Reading a nanobody's interface with a DUF1905 protein

The starting design is a 124-residue nanobody that sets all three of its binding loops, CDR1 to CDR3, against the strands and adjoining loops of a DUF1905 domain-containing protein from Erysipelotrichales. Every structure and outcome here comes from computed predictions, with no affinity actually measured.

The target sequence, possibly one domain of the protein, is: MIYTFTENLYRQGNRYFIRIPFNVWETCNQKGMLPVRVTVEDTVFECKLISKGAGTYFIPVSKAVVQQLNSEVSYLFRLKSSVN

The starting nanobody is: QVQLQESGGGLVQAGGSLRLSCAASGRNFSRTVMGWFRQAPGKEREFVAAVNGSGAFTYYADSVKGRFTISRDNAKNTVFLQMNSLKPEDTAVYYCAGVRSYGLIDSPESYAYWGKGTQVTVSS

Here is the predicted structure of the unmutated complex.
């Protein structure tokens, strides 16, 4: 399943994040460690979502990816299978 | 506010081609996911294709992969659907749609902005 949303990139120290603007447990029916593919503008990357509890998740973004992005853009992510 | 207007529908024989256009007006069009949906009589509205804000990434329903191509021209605020190798099963009203906030890219509930639709009829 592919979800889309629009959010700003934000910085905390030397780290960059995008907040997922919906509850992942409720909207995606998924919990725990979540590997995803993120598509934004001309860029695609894979990561594991950072859980902040109660279904709130953040996308960690590398500095290299940040340098390729404009400000507020639409994000698409695909939840990957957790099975090897 | 976003207003969408489709054009390019019509009658075509099976195996033929049509190109649909969707003119958008209003706010920052180039930053939102746009999609095409279709609805045949007596059926629910179904996903056809979607394209991300930059145009770099496209997504298709399995029933149209390899035959249909979605694209966008952000300078003209226009989304296109090139439909090739048309089949009678493609007969429907085609709707352009835009995402407002978030949701599944292939779910009509994720789209807040809708055009009035354009009829495509494919004769055998």
């Amino acid at each position: 399943m592919i979800y889309t949303f629009t959010e700003n990139l934000y910085r905390q120290g030397n780290r960059y994040f995008i907040r997922i603007p919906f509850n992942v447990w409720e909207t995606c029916n998924q919990k725990g460690m979540l590997p995803v593919r993120v598509t934004v503008e001309d860029t695609v990357f894979e990561c594991k979502l950072i859980s902040k509890g109660a279904g709130t998740y953040f996308i960690p973004v590398s500095k290299a990816v940040v340098q390729q992005l404009n400000s507020e853009v639409s994000y698409l992510f695909r939840l990957k299978s957790s099975v090897n | 506010q976003v207003q969408l207007q489709e054009s390019g529908g019509g009658l075509v024989q099976a195996g033929g081609s049509l190109r649909l256009s969707c003119a958008a007006s209003g706010r920052n069009f180039s930053r939102t996911v746009m999609g095409w949906f279709r609805q045949a009589p007596g059926k629910e509205r179904e996903f056809v294709a979607a394209v991300n804000g930059s145009g770099a990434f496209t997504y298709y329903a399995d029933s149209v992969k390899g035959r249909f191509t979605i694209s966008r021209d952000n300078a003209k605020n226009t989304v296109f659907l090139q439909m090739n190798s048309l089949k009678p099963e493609d007969t429907a009203v085609y709707y352009c749609a835009g995402v407002r906030s978030y949701g599944l890219i292939d779910s009509p509930e994720s789209y807040a902005y809708w055009g009035k639709g354009t009829q495509v009829t494919v004769s055998s």

Numbering runs sequentially along each chain, without an antibody scheme. In CDR3, G103 and I105 form backbone-to-backbone hydrogen bonds with target T4 and I2, while Y102 and L104 cover nearby hydrophobic side chains. CDR2 meets the target's acidic E41 and D42, and CDR1 lies by its E72, S74 and L76. Each mutant carries swaps in the nanobody and is compared with the running best, initially this design.

The first mutant, I105V, shortens a CDR3 side chain resting against target I2 and L76. Predicted binding is weaker. The mutant has no reliable placement on the target, so its contacts are unknown, but valine may be too short for this hydrophobic patch.

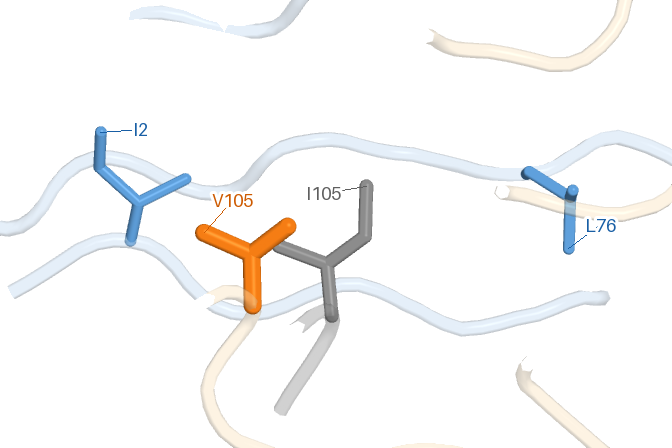
I105V beside target I2 and L76, with the old side chain gray, the new one orange and target residues blue. Dashes in these pictures mark polar contacts in a single prediction; some don't hold up in repeat predictions, and the text doesn't count them.

Y102F removes the hydroxyl from the CDR3 ring that lies against target F5 and F22. This mutant is predicted to bind worse. Its position is uncertain, and the earlier contacts do not explain why the hydroxyl should matter.

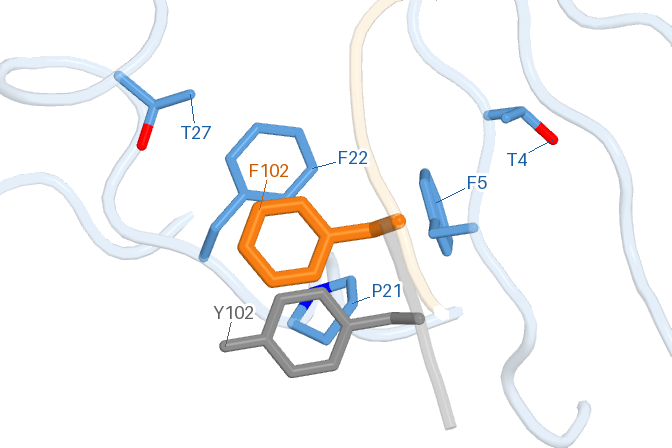
Y102F with target F5, P21 and F22.

In CDR2, F57L replaces the ring that leans on target T39. The prediction is for weaker binding, with no trustworthy bound arrangement. Leucine is still hydrophobic, so the breadth of the phenyl ring may be what counts.

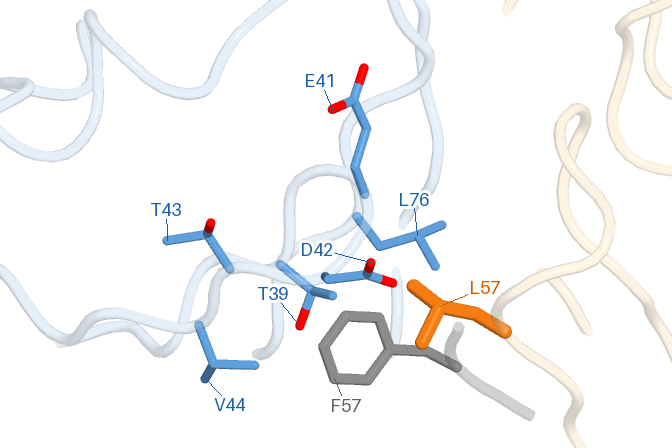
F57L near target T39, E41, D42 and L76.

The next mutant combines R31E, Y102I, G103L and L104V. R31 hydrogen-bonds to target E72 and S74, Y102 touches F5 and F22, G103 pairs with the T4 backbone, and L104 covers M1 and Y3. Together the swaps weaken predicted binding. No dependable complex emerges, and the charge reversal in CDR1 cannot be separated from the reshaping of CDR3.

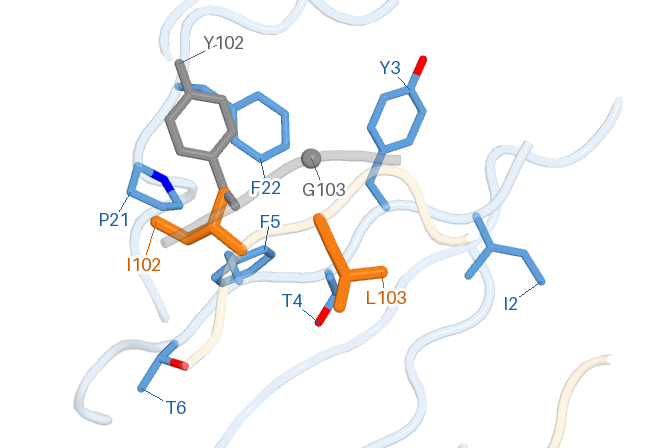
Y102I and G103L laid onto the earlier design's pose, near target T4, F5 and F22.

Y59G strips away a CDR2 side chain that contacts target I2. The mutant is expected to bind worse and cannot be placed with confidence. Glycine probably leaves I2 less covered and may also loosen the nanobody's backbone.

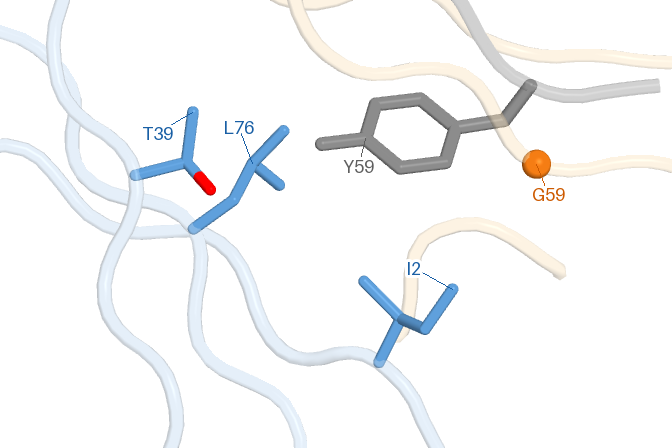
Y59G with target I2, T39 and L76.

F57S, Y59T, S101T and G103L come together. The two CDR2 rings touch target T39 and I2 respectively, S101 grazes T4 through T6, and G103 bonds to the T4 backbone. Predicted binding is weaker, and the docking is unresolved. Losing aromatic surface and crowding the glycine site are both plausible causes.

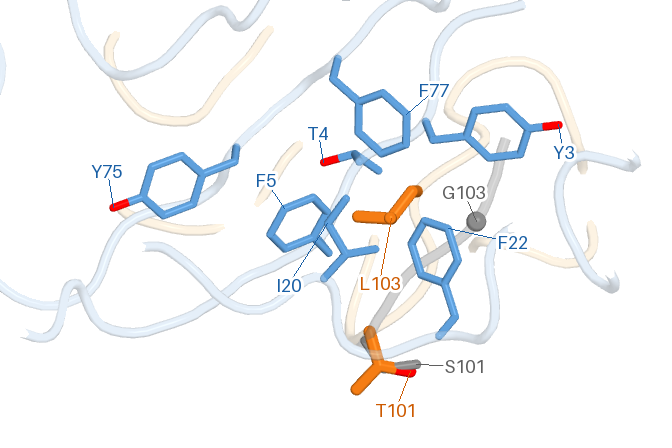
G103L and S101T overlaid on the earlier design's pose, by target Y3, T4 and F5.

I105L moves the branch point of the side chain that meets target I2 and L76. This mutant is predicted to bind better and becomes the running best. Leucine keeps both partners and the backbone bond to I2. Given the valine result, the patch seems to suit a side chain that carries its bulk farther from the backbone.

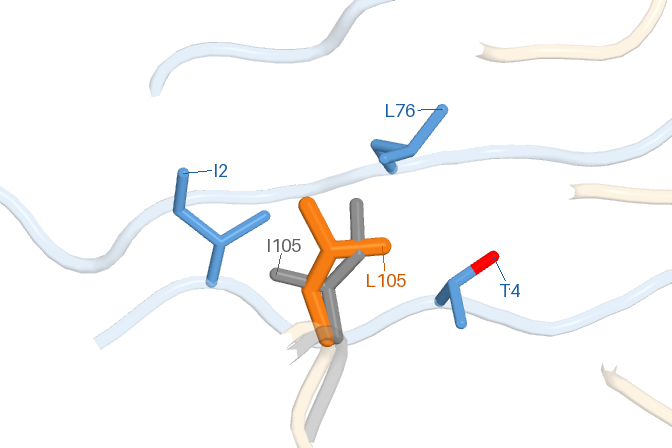
I105L among target I2, T4 and L76.

S54R changes a CDR2 serine that nestles against target E41 and hydrogen-bonds to its backbone and to D42. Modelled binding weakens. Arginine forms salt bridges with both acids, but the serine's hydrogen bonds disappear, as does one that nanobody R31 makes to target S71 in the running best. Opposite charges apparently do not make up for a close polar fit.

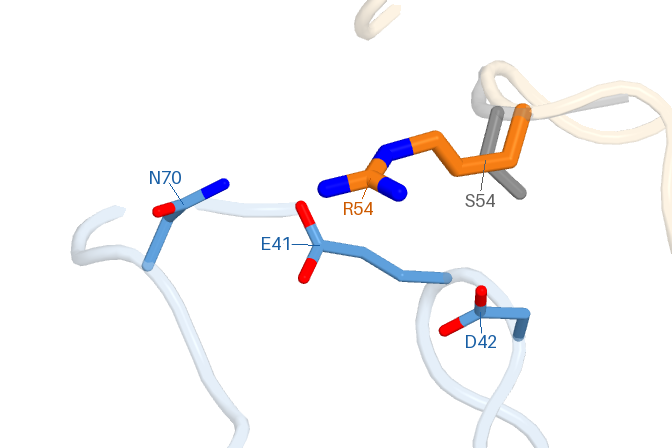
S54R beside target E41 and D42.

Another mutant carries A56S, Y59P, G103S and L105I. Beforehand, A56 touches target D42, Y59 touches I2, G103 pairs with T4, and L105 meets I2 and L76. Predicted binding is far weaker, with no credible placement. Returning to isoleucine undoes an earlier gain, and adding proline or removing glycine could strain the backbone, but each swap's share is unknown.

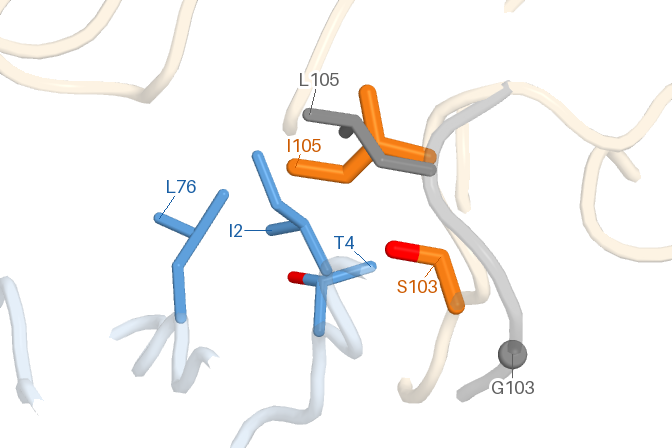
L105I and G103S superimposed on the earlier design's pose, with target I2, T4 and L76.

R31K, T32E, A56S and L104P span all three loops. R31 bonds to target S71 and S74, T32 has no lasting partner, A56 rests on D42, and L104 covers M1 and Y3. Predicted binding is stronger, and all four swaps enter the running best. K31 forms a salt bridge with target E41, touches V73 and pairs backbones with S74. E32 reaches target T6, S56 bonds to the E41 backbone, and P104 retains M1 and Y3. Nanobody V33 also gains a backbone bond to target S74 and contact with L76, while F57 reaches I2. The loops seem to settle more closely, though no single swap can take the credit.

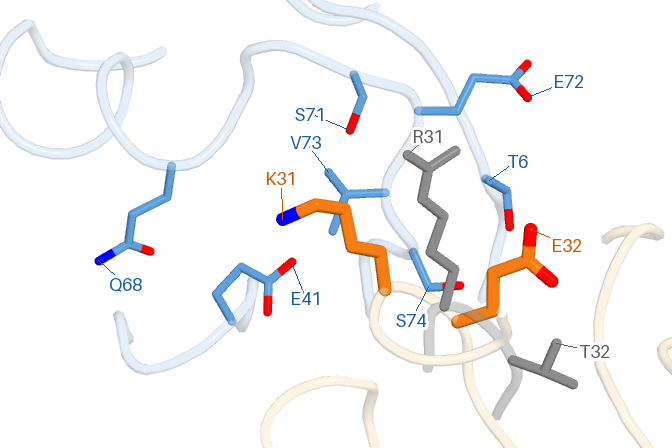
R31K and T32E with target T6, E41, V73 and S74.

V33Q, F57H, S101V and Y102I follow. V33 sits at target S74 and L76, F57 spans I2, T39 and L76, S101 brushes T4 and F5, and Y102 lies against F5, P21 and F22. The mutant is predicted to bind far worse. Its geometry is too uncertain to read, but putting more polar groups beside target L76 and removing the ring at nanobody position 102 could both contribute.

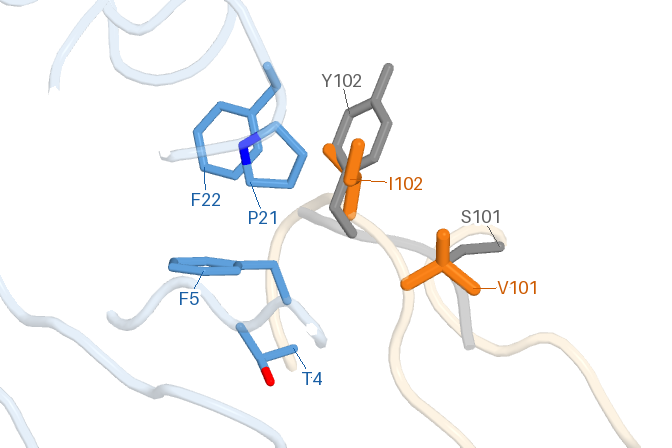
Y102I and S101V laid onto the earlier design's pose, near target T4, F5, P21 and F22.

N52Q lengthens a CDR2 amide that hydrogen-bonds to the backbone of target E41. The result is weaker predicted binding. Glutamine bonds instead to the target's S74 backbone and touches L76, while nanobody K31 loses E41 and V73, and V33 loses its bond to S74. The longer side chain appears to intrude where CDR1 sits.

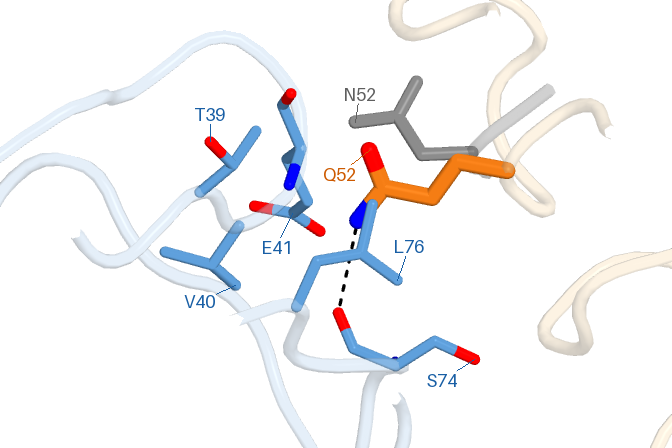
N52Q among target E41, S74 and L76.

S54Y puts a ring in place of the serine bonded to target E41 and D42. This mutant is predicted to bind worse. Tyrosine lies against both acids without those hydrogen bonds, and CDR1 loses the same contacts as with N52Q. Its hydroxyl is probably held too far out to stand in for serine's.

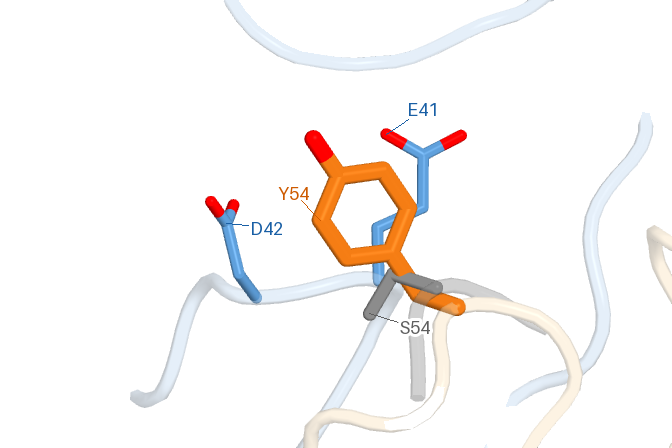
S54Y next to target E41 and D42.

P104I exchanges the CDR3 proline that covers target M1 and Y3. Computed binding is weaker. Isoleucine keeps both partners, and new hydrogen bonds join nanobody S56 to target D42 and S101 to T6. However, nanobody V33 loses its bond to S74, and R100 loses a salt bridge to target E72. Proline may help by restraining the loop's shape, with effects beyond its immediate neighbours.

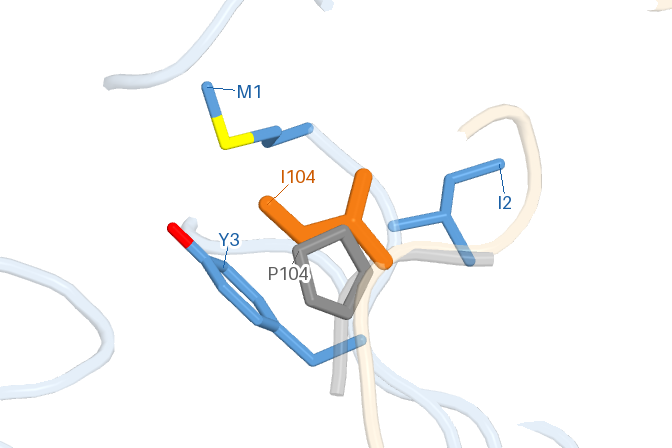
P104I with target M1, I2 and Y3.

Y102F is now made on the current running best, where the tyrosine contacts target F5, P21 and F22. Once again predicted binding weakens. Phenylalanine touches the same residues, so the contacts offer no explanation, but agreement across two backgrounds suggests that the hydroxyl contributes something.

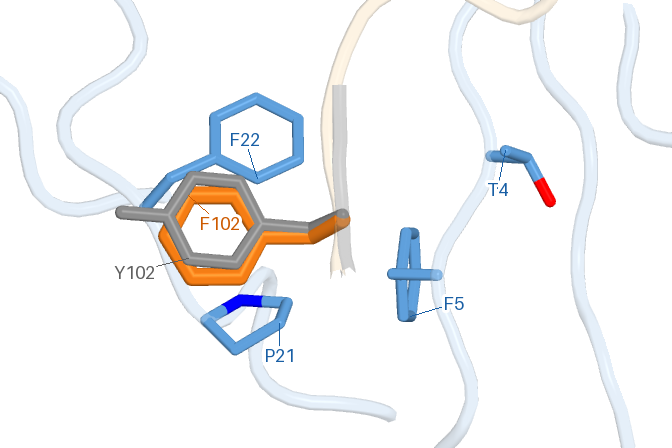
Y102F beside target T4, F5, P21 and F22.

D106E extends a CDR3 acid that only skims target M1. The mutant is predicted to bind better and takes over as the running best. Glutamate has no persistent target contact, and the salt bridge between nanobody K31 and target E41 is lost. The contacts do not account for the gain; an indirect effect on the loop is possible.

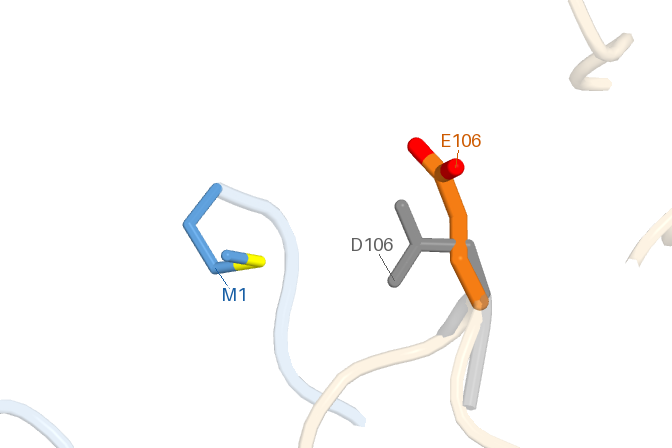
D106E near target M1.

G103M adds a long side chain where CDR3 pairs with the backbone of target T4. Predicted binding becomes far weaker, and no convincing complex forms. Unlike the earlier leucine and serine swaps, this one isolates the position. Those mutants are also consistent with a need for glycine's small size or unusual backbone freedom.

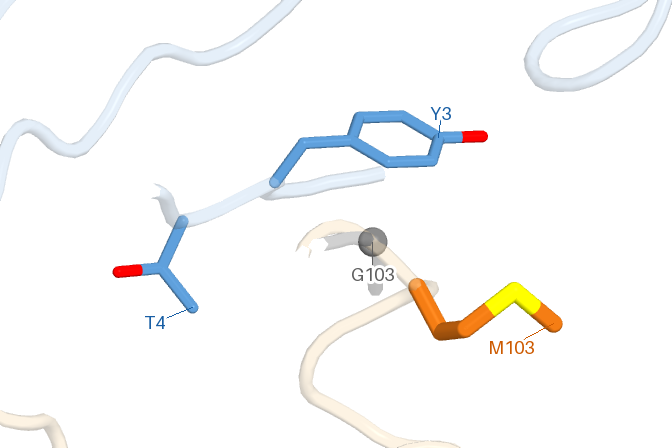
G103M alongside target Y3 and T4.

S54G removes the side chain that hydrogen-bonds to target E41 and D42. This mutant is predicted to bind far worse. Glycine makes no sustained target contact, and nanobody V33 lets go of target S74, although K31 regains its salt bridge to E41 and gains a backbone bond to S74. Taken with arginine and tyrosine, this suggests that the site needs a short hydrogen-bonding side chain, and that smallness alone is insufficient.

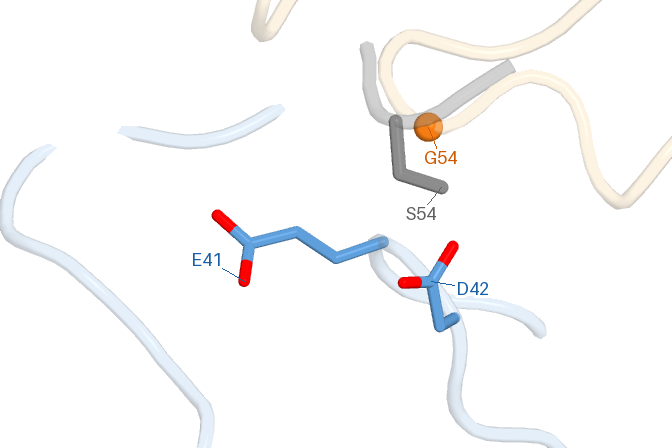
S54G with target E41 and D42.

The overall best is the D106E mutant, which also carries R31K, T32E, A56S, L104P and I105L. It is predicted to bind far better than the starting design, and its modelled interface has moderate confidence.

Its sequence is: QVQLQESGGGLVQAGGSLRLSCAASGRNFSKEVMGWFRQAPGKEREFVAAVNGSGSFTYYADSVKGRFTISRDNAKNTVFLQMNSLKPEDTAVYYCAGVRSYGPLESPESYAYWGKGTQVTVSS

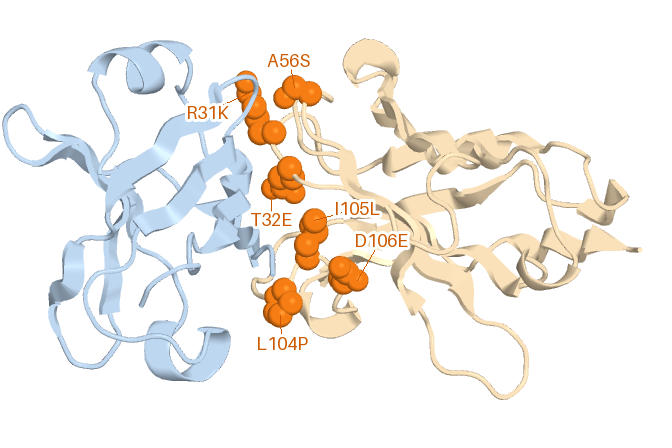
The whole final complex, with the target pale blue, the nanobody pale orange and side chains that differ from the start as orange spheres.

The predictions favor a binder whose CDR3 pairs its backbone with target I2 and T4. That stretch does best with tyrosine at 102 against target F5, P21 and F22, glycine at 103, proline at 104 over M1 and Y3, and leucine at 105 against I2, T4 and L76. Nanobody V33, F57, Y59 and V99 extend the hydrophobic cover, and R100 pairs with target E72. Glutamate is preferred to aspartate at 106, for reasons the contacts leave open.

At the target's acidic E41 and D42, the predictions favor short, neutral hydrogen-bond donors: the binder's N52 and S54, accompanied by S56. In CDR1, the backbones of K31 and V33 hold target S74 while E32 touches T6, although K31, E32 and S56 are supported only as part of a group. The changes to avoid are adding a side chain at 103, enlarging or removing the one at 54, lengthening 52, shortening 105, dropping the hydroxyl at 102, and giving up the rings at 57 and 59.